User: The target is B9 domain-containing protein 1 from Xenopus laevis.

Target sequence: MASGPSVFLLNVSGQIESAEFPEFDDLYCKYSFVYGHDWAPTSGIEEGISQITSKSQGGKQTLVWNFPVEITFKSTNPYGWPQIVISVYGPDVFGNDVVRGYGAVHLPFTPGRHTRTIPMFVPESSSRLQRFTSWFMGRRPEFTDPKVVAQGEGREVTRVRSQGCVTVSFNVVTKDLKKLGYNTGSSDFPSAQLMPQP

Starting minibinder: QSLIGPAEAIEIIVFLFFSYSREYGYSEEGRRRTRDHLRNAVRVFFPHLSDERIEEFLDKLFELFGNN

Reply: The structures here are modelled, so every effect on binding is a prediction, not a measurement.

User: Is the variant with binder mutations E11P and F18Q predicted to strengthen or weaken binding?

Reply: It is predicted to strengthen it. In the binder's first helix, P11 gives up the glutamate's hydrogen bond to target Y102 but still rests against Y102 and L129. F18 lies against target V160, whereas Q18 only grazes P123 and E124. Proline may suit this greasy patch better than a charged side chain, though neither mutation can be credited alone. Both enter the running best.

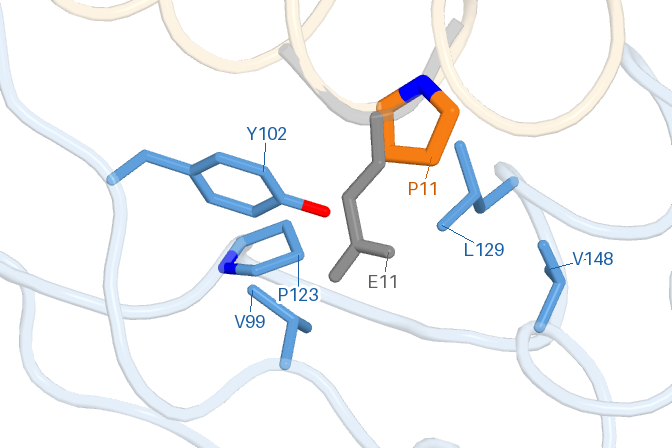
E11P near target Y102, P123 and L129, with the old side chain gray, the new one orange and target residues blue. Each close-up shows one of several predicted models, with close polar atoms joined by dashes; the text goes by what most predictions agree on, which may be fewer bonds.

User: Say whether N40Q raises predicted binding.

Reply: It doesn't; predicted binding is flat. Either amide, on the second helix, sits against target loop residues Y35 and G36, so the extra length seems to add nothing. N40 stays.

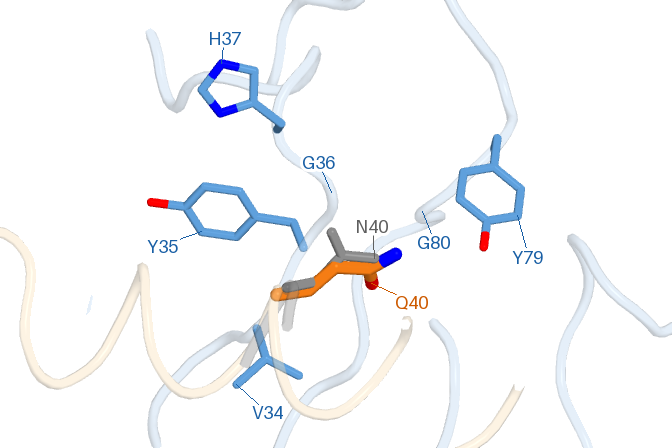
N40Q beside target Y35, G36 and H37.

User: Would V44I be expected to bind any differently from the running best?

Reply: No, essentially no differently in the model. Valine and isoleucine both meet target Y35 from the second helix, and the larger side chain finds no new partner. V44 stays.

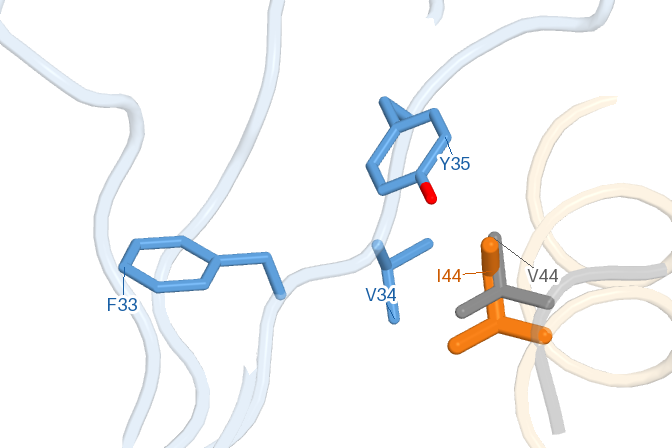
V44I beside target F33, V34 and Y35.

User: Is F45Y predicted to strengthen or weaken binding?

Reply: It is predicted to strengthen it. This second-helix ring lies over S32 and V34 on a target strand. Tyrosine keeps that fit and adds a hydrogen bond to S32, which probably explains the gain: the ring suits the valine, and the hydroxyl suits the serine. Y45 is carried forward.

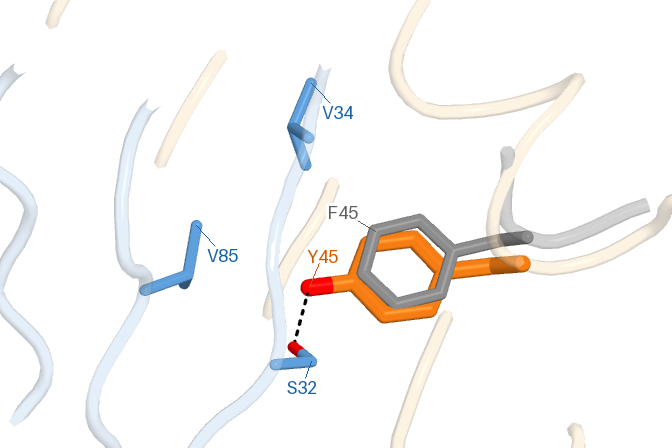
F45Y with target S32, V34 and V85.

User: Say whether S2E, R33W and L64A together raise predicted binding.

Reply: They do, slightly, in the model. On the second helix, R33 hardly reaches target Q197, while W33 lies against M195 and P196, plausible partners for a broad ring. In the binder's opening loop, S2E reduces a hydrogen bond with target E47 to a glancing touch. On the third helix, A64 keeps the backbone hydrogen bond to target R128 but loses leucine's packing against R131 and F132. This variant cannot separate their effects, and all three join the running best.

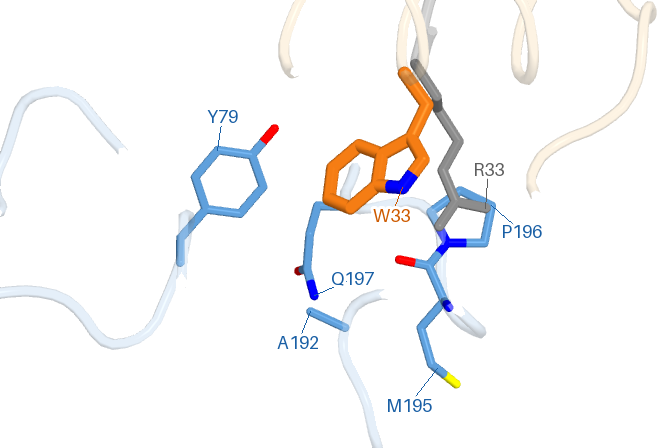
R33W near target M195, P196 and Q197.

User: Would I10V with A64L change predicted binding from the running best?

Reply: No, the prediction is essentially unchanged. V10, in the first helix, touches target F132, T133 and F136 just as isoleucine does. L64 regains contact with target R131 and F132 without evident benefit, suggesting that bulk there is optional. Neither is kept.

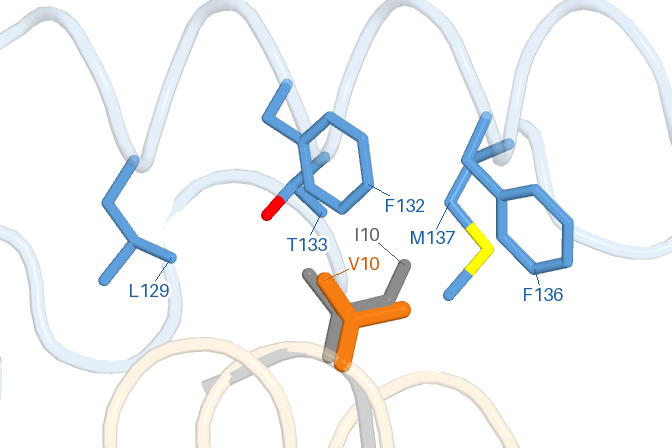
I10V facing target F132, T133 and F136.

User: Is W33R predicted to strengthen or weaken binding?

Reply: It is predicted to weaken it. Arginine leaves target M195 and P196 for Q193 and L194, hydrogen bonding to the Q193 backbone. Elsewhere, binder E8 loses its hydrogen bond to target Y89. The new contacts apparently fail to make up for the old, and this lone reversal supports tryptophan's part in the earlier gain. W33 stays.

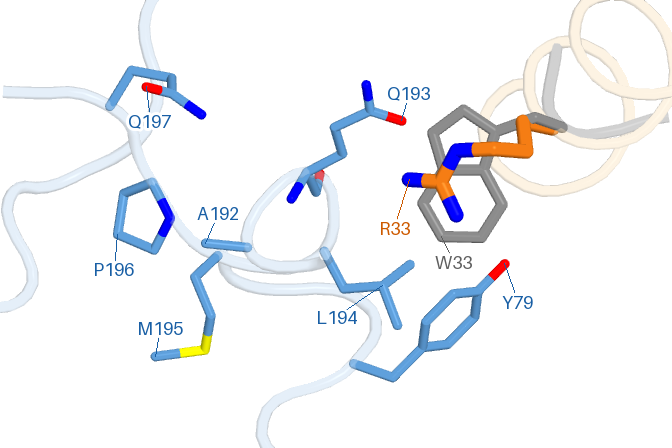
W33R among target Q193, L194, M195 and P196.

User: Say whether A64Q raises predicted binding.

Reply: It doesn't; computed binding is level. Glutamine retains the backbone hydrogen bond to target R128, touches F132 and hydrogen bonds to that residue's backbone. An exposed amide already bonds well with water, which may be why little is gained. A64 stays.

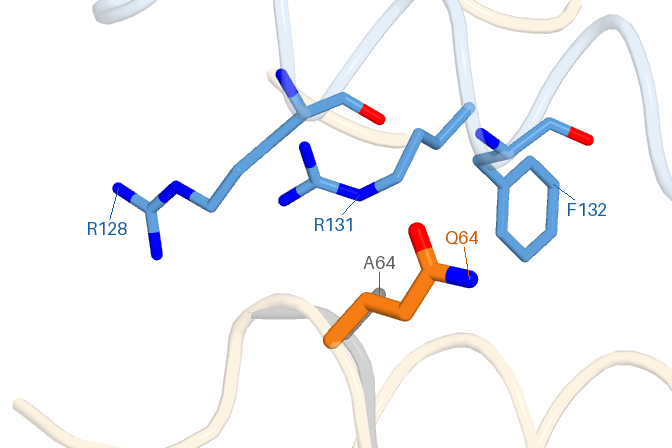
A64Q beside target R128, R131 and F132.

User: Would R22G with W33R be expected to bind any differently from the running best?

Reply: Yes, more weakly, by prediction. G22 loses arginine's faint contact with target F121, and R33 only brushes P196 where tryptophan covers M195 and P196. The bond from binder E8 to target Y89 disappears again. Glycine may loosen the first helix, but W33R is unfavorable alone, so R22G's share is unclear. Neither is kept.

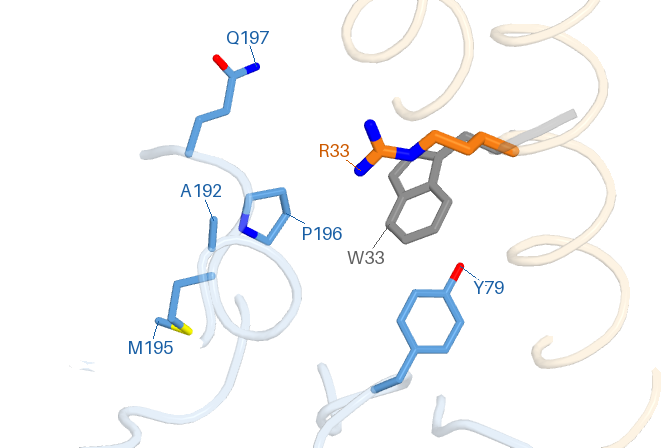
W33R near target M195, P196 and Q197.

User: Is Y24N predicted to strengthen or weaken binding?

Reply: Neither; predicted binding stays about the same. Y24, in the first helix, hydrogen bonds to the backbone of target A192 and leans on Q193, while asparagine has no lasting contact. Binder W33 also loses its packing against target M195 and P196, so those contacts alone don't explain tryptophan's advantage. Y24 stays.

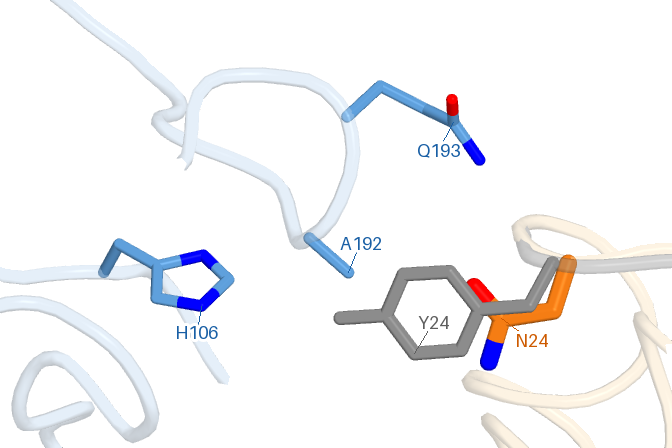
Y24N near target H106, A192 and Q193.

User: Say whether Y26N raises predicted binding.

Reply: It doesn't; modelled binding is flat. Neither side chain makes steady contact with the target from this binder loop, which probably explains the indifference. Y26 stays.

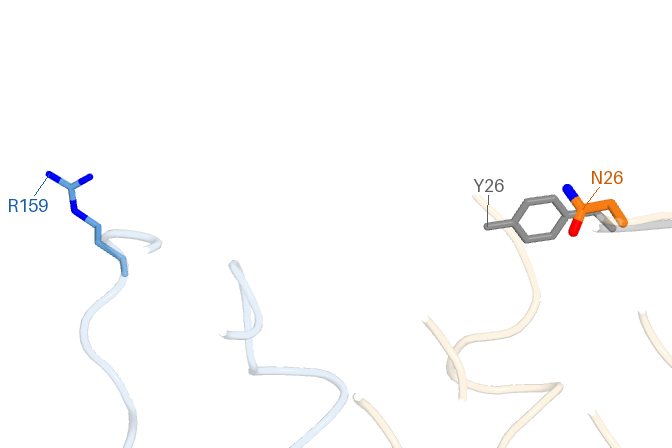
Y26N with target R159.

User: Would P11M, F65E and N67Q together alter predicted binding?

Reply: No, hardly at all in the model. M11 meets target Y102 and P123 instead of L129. In the third helix, E65 keeps target L129 but loses phenylalanine's contacts with R128 and F132. Binder loop residue 67 only skims target R128 either way. Gains and losses may cancel, or each may be small. None is kept.

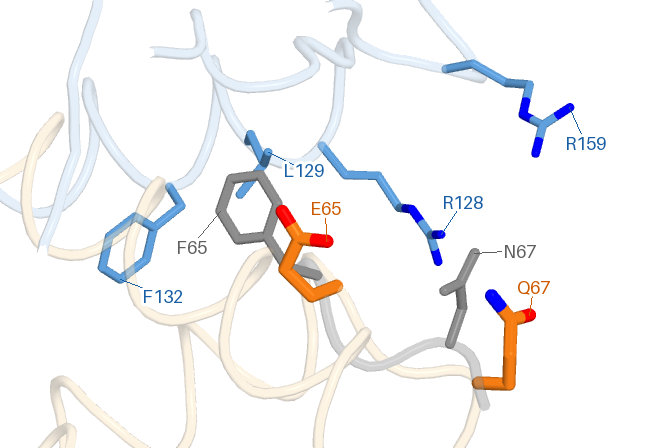
F65E and N67Q near target R128, L129 and F132.

User: Is R53Y predicted to strengthen or weaken binding?

Reply: Neither; the prediction stays about the same. R53, on the third helix, puts a positive charge near target R139. Tyrosine removes that pairing, hydrogen bonds to R139 and nestles against F136, R139 and R140. That looks favorable, so the local contacts don't explain the flat result. R53 stays.

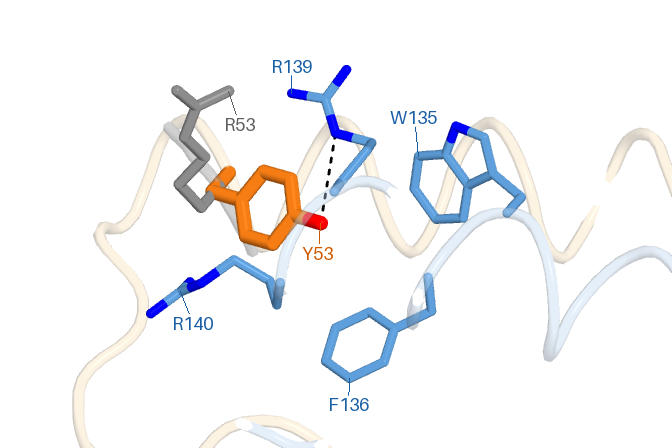
R53Y beside target F136, R139 and R140.

User: Say whether Y45L with E56M raises predicted binding.

Reply: It doesn't; it lowers predicted binding sharply. L45 still touches target V34 but loses both the packing and the hydrogen bond with S32. On the third helix, E56 forms a salt bridge with target R139 and rests on W135, whereas methionine scarcely reaches either. Binder E8 also loses its bond to target Y89. Losing these polar contacts probably matters, though the cost cannot be divided between the mutations. Neither is kept.

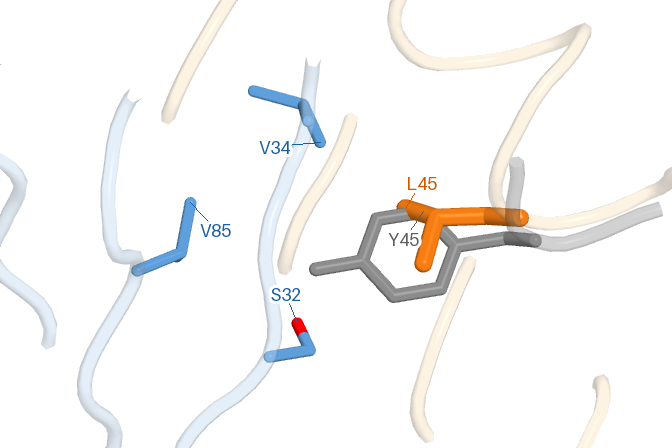
Y45L with target S32, V34 and V85.

User: Which design comes out best overall?

Reply: The one carrying S2E, E11P, F18Q, R33W, F45Y and L64A. It is predicted to bind far better than the start, and its interface is modelled with confidence.

Final sequence: QELIGPAEAIPIIVFLFQSYSREYGYSEEGRRWTRDHLRNAVRVYFPHLSDERIEEFLDKLFEAFGNN

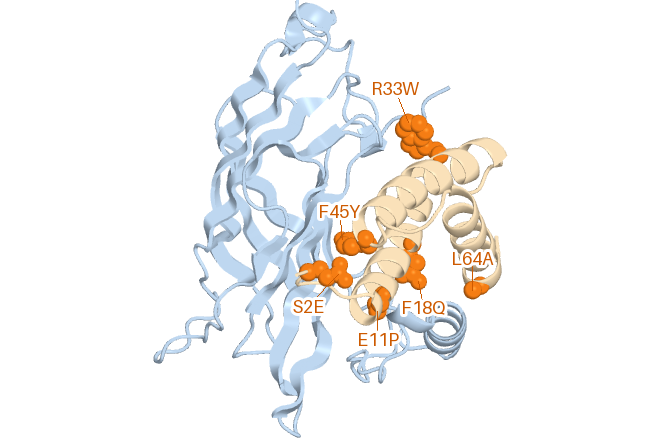
The final complex, with the target pale blue, the binder pale orange and side chains that differ from the start as orange spheres.

User: What does this target want from a binder?

Reply: The predictions most clearly favor tyrosine at binder position 45, covering target V34 and hydrogen bonding to S32, and tryptophan over arginine at binder position 33. Binder P11 and Q18 are favored as a pair.

Much of the remaining modelled interface is hydrophobic. Binder I10, F46, L49, F57 and L61 cover the target helix bearing F132 and F136, while binder I12 and F15 meet target Y102. Acidic side chains complement this, with binder E8 engaging target K30 and Y89, and binder E56 pairing with target R139. These roles are inferred from contacts, since no variant isolates them, although every variant with weaker predicted binding loses the E8 bond to Y89.

The predictions argue against returning arginine to position 33 or replacing Y45 and E56 together with nonpolar side chains. They show little reward for the larger side chains tried at binder positions 40, 44 and 64, or for tyrosine at 53, so extra contact alone is no reason to expect tighter binding.